Reading an interface residue by residue: a minibinder against a DUF488 family protein

Our target is a bacterial DUF488 family protein, and the sequence we work with may be just one domain of it. Here is the chain, numbered from its first residue.

Target: MSSRARTGEKARKRASTARKTSPQRRTLIRVKRAYDPPEAEDGIRILIDRLWPRGVTKAKLAADAWPRELTPSTALRKWYRHDAAQFPEFRRRYLAELAGHEEALAELRKLVRGKRATLVTATRALDCSHAQVLREVLAGKARAGSVRS

The binder is a minibinder of 94 residues, numbered the same way.

Starting design: GLIAVFRKFLREAGEAKTLKELEEDFLNIKDQFVDEVLESDEYTEEQVDDGEDVMNELIELFFEYEDATSQEELEELKRRLQREIRKFLRKQSQ

This is the structural model for those sequences.
Amino acid sequence: MSSRARTGEKARKRASTARKTSPQRRTLIRVKRAYDPPEAEDGIRILIDRLWPRGVTKAKLAADAWPRELTPSTALRKWYRHDAAQFPEFRRRYLAELAGHEEALAELRKLVRGKRATLVTATRALDCSHAQVLREVLAGKARAGSVRS
Amino acid sequence: GLIAVFRKFLREAGEAKTLKELEEDFLNIKDQFVDEVLESDEYTEEQVDDGEDVMNELIELFFEYEDATSQEELEELKRRLQREIRKFLRKQSQ
């Protein structure tokens, strides 16, 4: 169930959008460790690690989606190897990889639109993790493919 | 290494008599995979990707059977785990 969970993705096409003209609506995306307890404020919980976190049950992680194709490639992960000094370059390369997965990214955007959402990762250093890069993309603060490969 | 980790679990899964034993064996194999494959530079990107993919398939099978209480359910889980591992091992033998 956790590999391709698709819940609530059936968007209602009933358009009552006549009064919604805000051009600056932002999706509220948070980043959290997989080992921290789920909270109601988390909203839609999305696991963005390639491998399921060690020692965490399905119930404890409470992930609503696990879009593995949106996680960094093996080559990029081995290159980065958690070297925070290289985070700016990791970010550029990961944005380029995301450009190859626009359909999956569009599905994720649809899932979180108008909702609270939390990207969940086992990574210890959240501030320099892939989760922050994906959060920026989902929040409209970065674009997939904004770096040269 | 990559092949040995999964061959070891293939054997252990066949020998496990309880779900708890099977889960403990699997946890050990996950740790070995991380230490010997993910932390190693010896494997191609495709080998690592394939190993992670099969590991995740096994994890999902354990989720599917997390409330299992019967011997029949245990044997079914074992058969499905072994099937996925054998499929992976065939791919690696190219």
């Amino acid at each position: 169930m956790s590999s391709r969970a698709r819940t609530g993705e059936k968007a209602r096409k009933r358009a009552s959008t006549a009064r919604k003209t805000s051009p600056q609506r932002r999706t509220l995306i948070r980043v959290k460790r997989a080992y921290d307890p789920p909270e109601a404020e988390d909203g839609i919980r999305i696991l963005i690690d390639r491998l399921w976190p060690r020692g965490v049950t399905k119930a404890k992680l409470a992930a609503d989606a696990w879009p593995r194709e949106l996680t960094p490639s093996t080559a990029l992960r081995k290159w980065y190897r958690h070297d925070a000094a290289q985070f700016p370059e990791f970010r550029r390369r990961y944005l380029a990889e995301l450009a190859g997965h626009e359909e999956a990214l569009a599905e994720l955007r649809k899932l979180v639109r108008g909702k609270r959402a939390t990207l969940v990762t086992a990574t210890r250093a959240l501030d320099c993790s892939h989760a922050q890069v994906l959060r920026e993309v989902l929040a409209g603060k970065a674009r997939a493919g904004s770096v040269r490969s | 290494g990559l092949i040995a980790v999964f061959r070891k679990f293939l054997r252990e899964a066949g020998e496990a008599k309880t779900l708890k034993e099977l889960e403990e064996d699997f946890l050990n194999i996950k740790d070995q995979f991380v230490d010997e494959v993910l932390e190693s530079d010896e494997y191609t990107e495709e080998q690592v990707d394939d190993g992670e993919d099969v590991m995740n398939e096994l994890i999902e099978l354990f989720f599917e059977y997390e409330d299992a209480t019967s011997q029949e359910e245990l044997e079914e889980l074992k058969r499905r785990l072994q099937r996925e591992i054998r499929k992976f091992l065939r791919k690696q033998s190219q």

A word before we begin: nothing here was measured in the laboratory, and both the structures and the effects on binding are computational predictions. Whether any of these designs really binds is unknown.

So how does the starting design sit? The target offers a loop running from R50 to T57, with W66 and R81 in other loops, and helical residues including K58, R68, T74, A75, R77 and K78. That surface is rich in positive charge, with two tryptophans in it. The binder answers mostly with helix 3. Near its beginning, E45 lies against target A75, V48 rests on T74, and D49 hydrogen-bonds to T74. In the middle, E52 forms a salt bridge with R77 and D53 forms one with R50, while M55 and N56 cover L51. Further along, E60 pairs with R68, and F63 sits against W52 and K58. Helix 2 adds D31, in a salt bridge with R54. Each round changes the best design so far, which I'll call the running best. Try guessing each outcome before I give it.

1. Round one is F63→D, late in binder helix 3. The phenylalanine lies against target W52 and the carbon chain of K58, so the edit trades a large aromatic ring for a small acid. Predicted affinity decreases, and by a large margin; the starting design remains the running best. The model cannot place D63 with confidence, so there are no new contacts to read. A likely reason is the loss of aromatic surface beside W52, which the nearby lysine's charge does not make up for in this design.

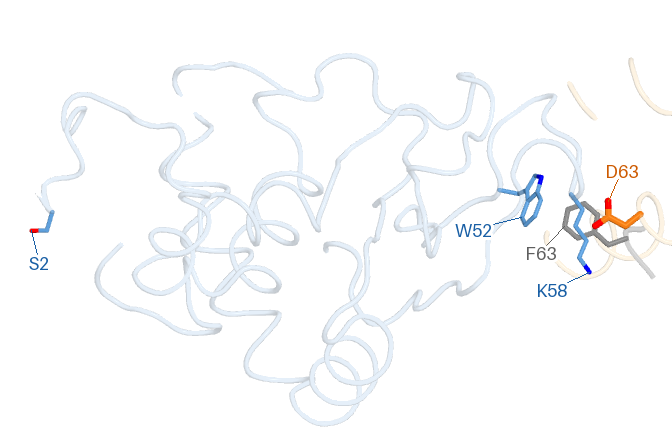
Close-up of F63→D, with the old side chain in gray, the new one in orange and target residues S2, W52 and K58 in blue. These views use one predicted model apiece and draw its polar contacts as dashes; the text counts only contacts that most of the models share.

2. Next comes I59→A, one helical turn before F63. The isoleucine only grazes target L51 and W52, so we are trimming a greasy side chain that has little contact to begin with. The variant is expected to be a weaker binder, and I59 stays. Again the model gives no dependable placement for the new residue. Perhaps alanine simply leaves too little side chain to reach the target from here.

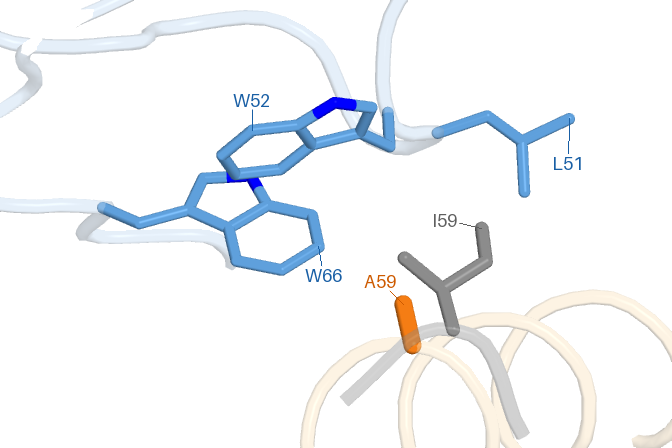
Close-up of I59→A, with target residues L51, W52 and W66 drawn.

3. Now the start of helix 3, with E45→D. The glutamate rests on target A75 and makes no salt bridge. Aspartate keeps the negative charge on a shorter side chain. Computed binding goes up, a plain gain, so E45→D is carried forward and the design containing it becomes the running best. In the model, D45 touches both T74 and A75 and forms a salt bridge with K78. Elsewhere, binder V34 now lies against R54. The new pairing of opposite charges with K78 is the likeliest contributor.

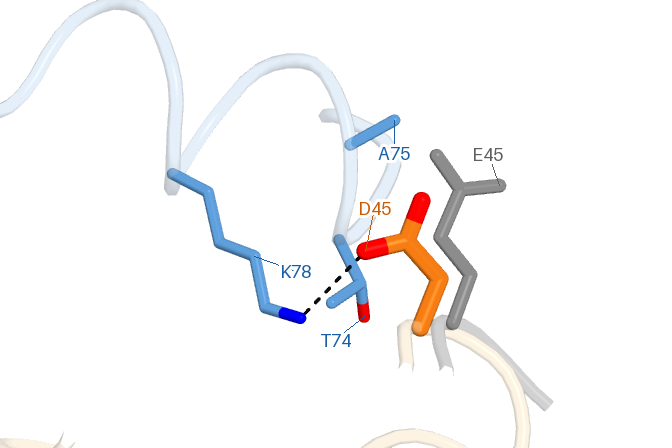
Close-up of E45→D, with target residues T74, A75 and K78 drawn.

4. One turn further along is D49→S. The aspartate hydrogen-bonds to target T74, in a neighborhood that also holds R50. Serine can still hydrogen-bond, but it carries no charge. Predicted affinity decreases, and D49 is kept. S49 now hydrogen-bonds to R50 instead, and binder E52 picks up a hydrogen bond to T74, while D45 loses its contact with that threonine. The polar contacts are rearranged rather than erased, so the missing negative charge near R50 may be what matters.

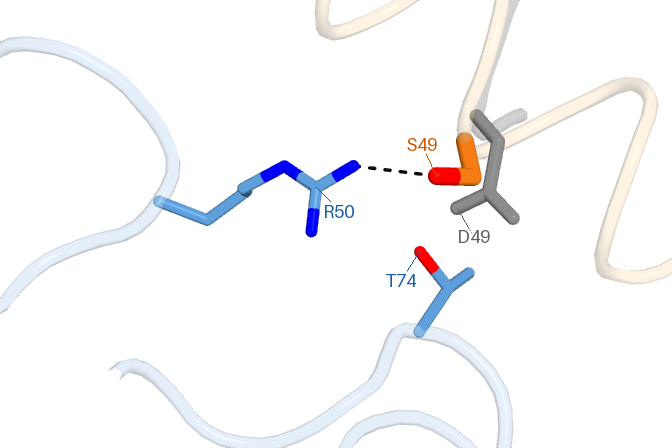
Close-up of D49→S, with target residues R50 and T74 drawn.

5. We return to position 63 with F63→N. The phenylalanine still lies against target W52 and K58, and this time its replacement is polar but uncharged. The result is a much weaker binder, according to the prediction, and the running best is unchanged. N63 has no reliable modelled position. As with aspartate in round one, a small polar side chain gives up the aromatic surface next to W52, which probably accounts for at least part of the drop.

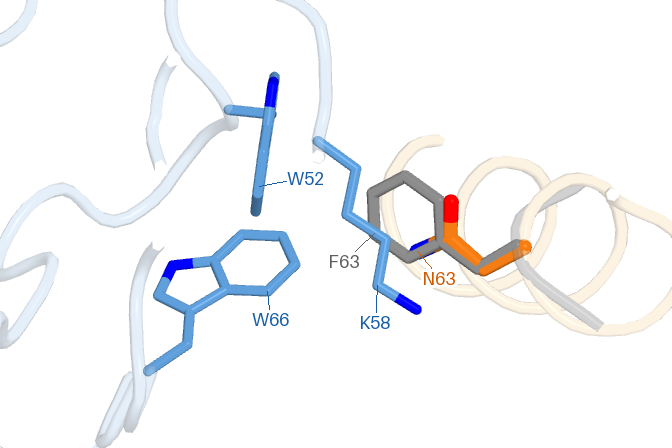
Close-up of F63→N, the variant laid onto the earlier design's pose, with target residues W52, K58 and W66 drawn.

6. Just past helix 3, in a loop, we try E66→W. In the running best, E66 forms a salt bridge with target K58. Tryptophan brings a broad aromatic surface but no negative charge. Computed binding goes down sharply, so the glutamate stays. The model offers no trustworthy contacts for W66. Losing the charge partner of K58 is a reasonable explanation, though bulk could also play a part.

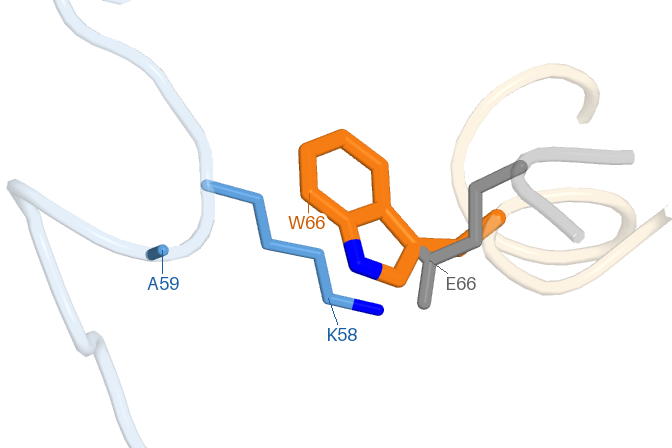
Close-up of E66→W, with target residues K58 and A59 drawn.

7. Over to helix 2 for D35→R. In the running best this aspartate forms a salt bridge with target R54, and the edit reverses its charge. Does it matter? Predicted affinity barely moves, and the running best keeps D35. R35 makes no lasting contact with the target. Binder V34 loses its contact with R54 and M55 its contact with L51, while K30 gains a hydrogen bond to the backbone of W52. That gain may offset some of the losses, but the contacts do not fully explain so level a result.

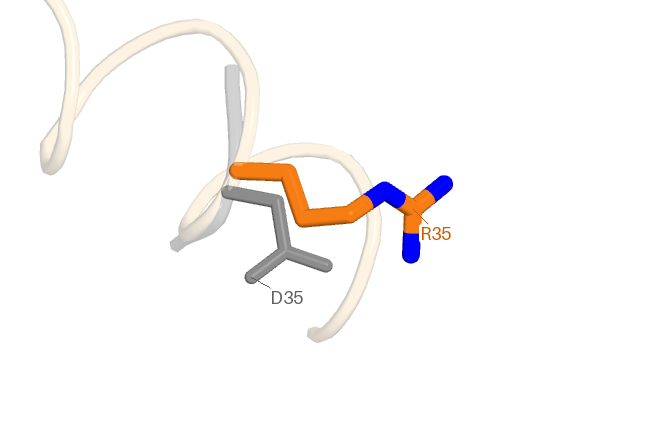
Close-up of D35→R, the old binder laid onto the new pose, with no target residue close enough to be drawn.

8. Position 59 comes round again, now as I59→T. The isoleucine has only marginal contact with target W52 and W66. Threonine is smaller and partly polar, but larger than the alanine of round two. This variant is expected to be a stronger binder, by a plain margin, and I59→T joins E45→D in the running best. T59 now rests against W52, while D35 loses its salt bridge with R54. The firmer contact with W52 may explain the gain, and the lost salt bridge evidently does not outweigh it.

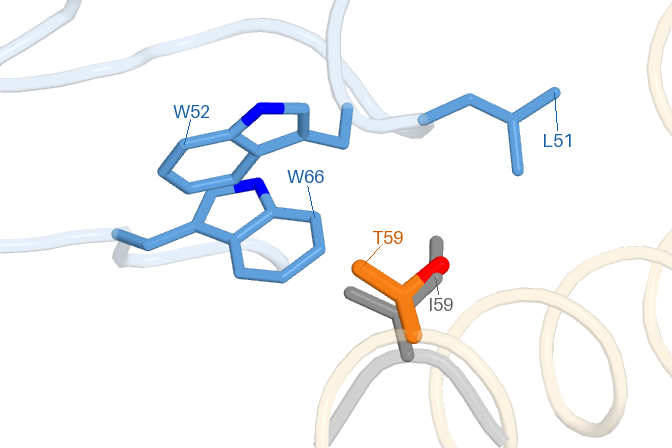
Close-up of I59→T, with target residues L51, W52 and W66 drawn.

9. To the middle of helix 3, with E52→D. The glutamate forms salt bridges with target R50 and R77 and lies against R50 and L51. The edit keeps the charge and shortens the side chain. Predicted affinity decreases by a wide margin, so E52 stays. Yet D52 shows the same contacts as its predecessor. The one listed loss is next door, where binder D53 no longer pairs with R50. The shorter reach may strain this cluster of charges, but the contacts explain only part of so large a drop.

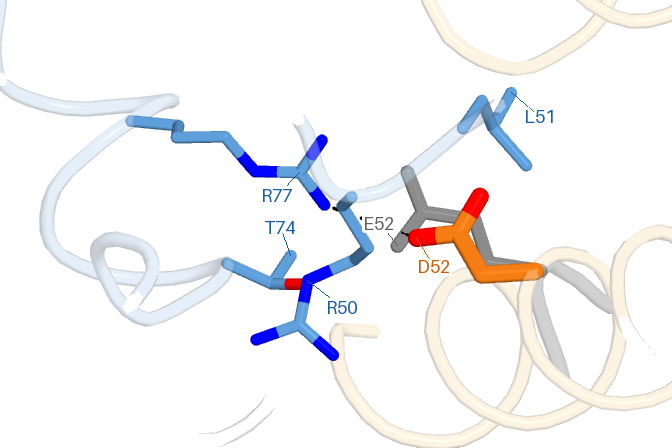
Close-up of E52→D, with target residues R50, L51, T74 and R77 drawn.

10. Same position, opposite charge: E52→K. We are replacing the partner of target R50 and R77 with another positive side chain. A far weaker binder is expected, and the running best stands. The model finds no settled placement for K52. Repulsion between the lysine and the two arginines is the natural inference.

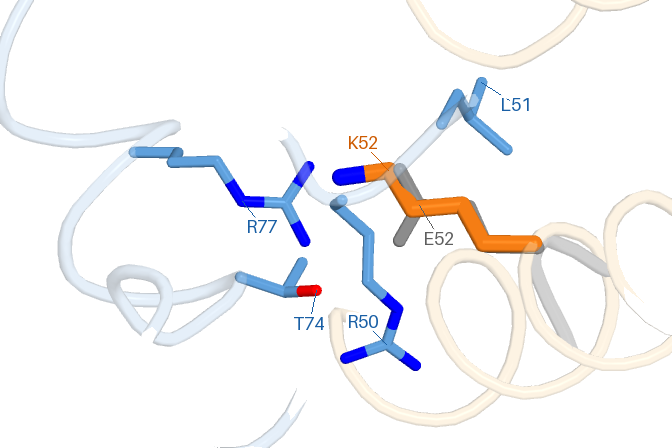
Close-up of E52→K, the variant laid onto the earlier design's pose, with target residues R50, L51, T74 and R77 drawn.

11. And once more at 52, with E52→F. Phenylalanine could in principle cover target L51, but it cannot pair with R50 or R77. Computed binding again falls steeply, and the glutamate remains. F52 has no well-defined modelled contacts. Greasy surface apparently does not replace the negative charge between these arginines.

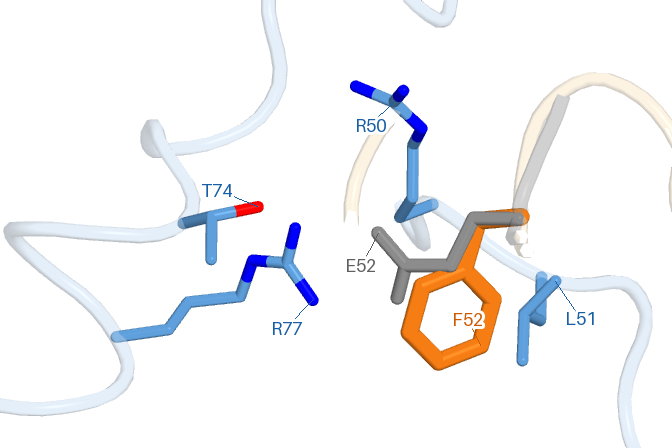
Close-up of E52→F, the variant laid onto the earlier design's pose, with target residues R50, L51, T74 and R77 drawn.

12. This round makes two edits together on helix 2, E23→Q + K30→Y. E23 has no lasting contact with the target. K30 hydrogen-bonds to the backbone of W52. Computed binding goes up by a large margin, and both edits are carried forward into a new running best. Q23 still touches nothing on the target. Y30 lies against L51 and R54 and hydrogen-bonds to the backbone of both W52 and R54. Around it, L27 reaches R54, D49 touches R50 and N56 touches L51, while N56 and E60 both lose their contacts with R68. The aromatic ring at position 30 offers a plausible reason, but the edits were never tested apart, so neither can claim the gain.

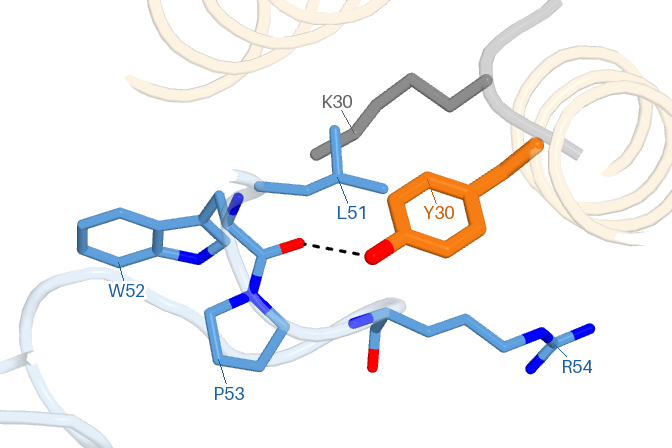
Close-up of K30→Y, with target residues L51, W52, P53 and R54 drawn.

13. With that new background, F63→D gets a second hearing. F63 now touches target T57 as well as W52 and K58. This time predicted affinity stays about level, and the running best keeps its phenylalanine. D63 lies against K58 and hydrogen-bonds to its backbone, and binder E66 gains contact with T57. These contacts may compensate for the lost ring. Why they appear here and not in round one, the contacts alone do not say.

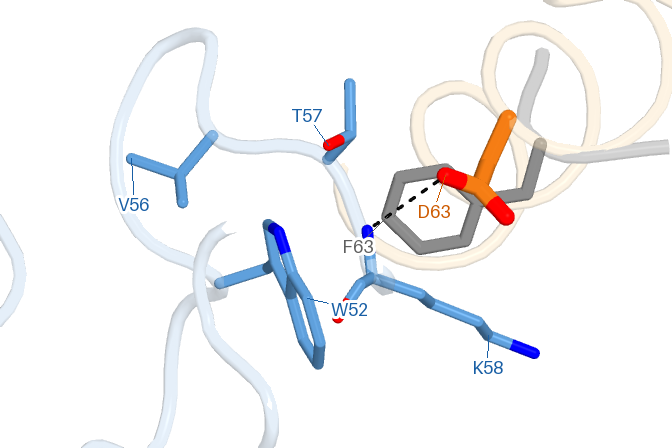
Close-up of F63→D, with target residues W52, V56, T57 and K58 drawn.

14. At the end of helix 2, we try E39→Y. The glutamate hardly meets target R81. Tyrosine adds an aromatic ring and removes a negative charge. The prediction sees no real difference, so E39 stays. Y39 rests against R77, and its backbone hydrogen-bonds to R81; the backbone of S40 gains a hydrogen bond to K78. Giving up negative charge near these basic residues may cancel the benefit of the added contacts.

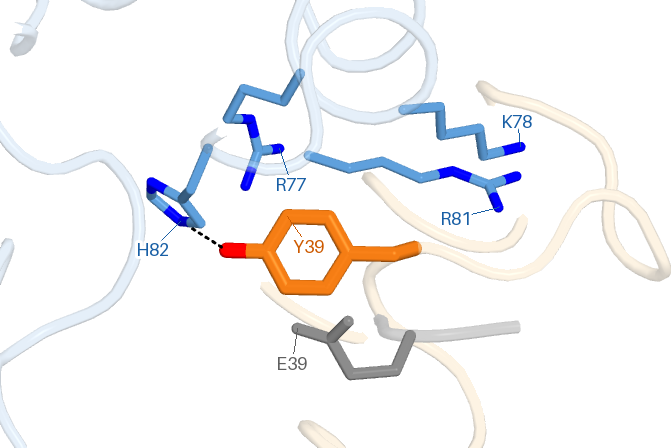
Close-up of E39→Y, with target residues R77, K78, R81 and H82 drawn.

15. Back to position 30 with Y30→H. Tyrosine lies against target L51 and R54 and hydrogen-bonds to the backbone of W52 and R54. Histidine is a smaller aromatic. Computed binding is essentially unchanged, and Y30 is retained. H30 keeps the contacts with L51 and R54 and the hydrogen bond to the backbone of W52, but loses the one to R54. Binder F33 now touches L51. An aromatic ring in this spot may be enough to preserve most of the interaction.

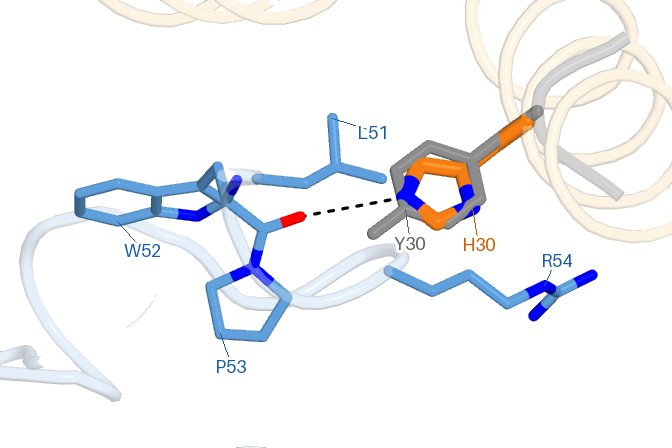
Close-up of Y30→H, with target residues L51, W52, P53 and R54 drawn.

The overall best is therefore the design from round twelve, carrying E45→D, I59→T, E23→Q and K30→Y. It is predicted to bind far more strongly than the starting design.

Final design: GLIAVFRKFLREAGEAKTLKELQEDFLNIYDQFVDEVLESDEYTDEQVDDGEDVMNELTELFFEYEDATSQEELEELKRRLQREIRKFLRKQSQ

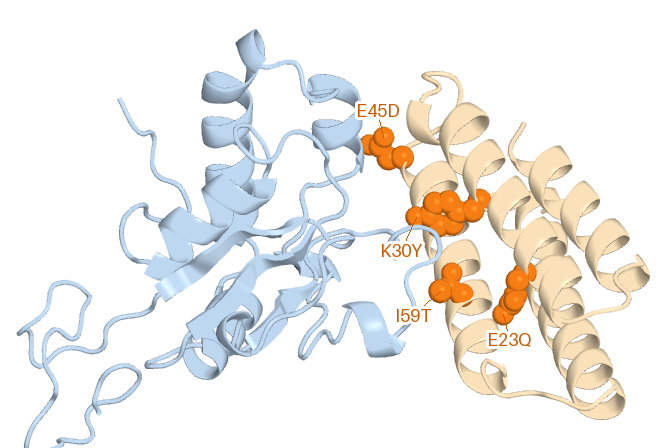
The whole final complex, with the target in pale blue, the binder in pale orange and the side chains that differ from the start as orange spheres.

What does this target want from a binder? Above all, the predictions favor negative charge placed against its arginines and lysines. Position 52 is the clearest case: glutamate is favored between R50 and R77, and aspartate, lysine and phenylalanine all fare far worse. Aspartate suits position 45, where it can reach K78, and position 49, near R50 and T74. Glutamate at 66 is favored over tryptophan. But not every acid counts equally, since reversing the charge at 35 changes little.

The second want is well-fitted contact around L51 and W52. Position 59 favors threonine over isoleucine, and isoleucine over alanine. Position 30 accepts tyrosine or histidine about equally; tyrosine arrived with a large gain, but alongside E23→Q, so its own share is unknown. Phenylalanine at 63 is strongly favored over small polar residues in the earlier designs, yet aspartate matches it in the last background, so that preference depends on the surroundings.

What to avoid, then, is losing or reversing the charge at 52, swapping the acid at 49 for serine, or assuming that added aromatic surface always helps. Tyrosine at 39 gains contacts without a predicted gain in binding. Judge a side chain by the partner it meets, and test it again when its neighbors change.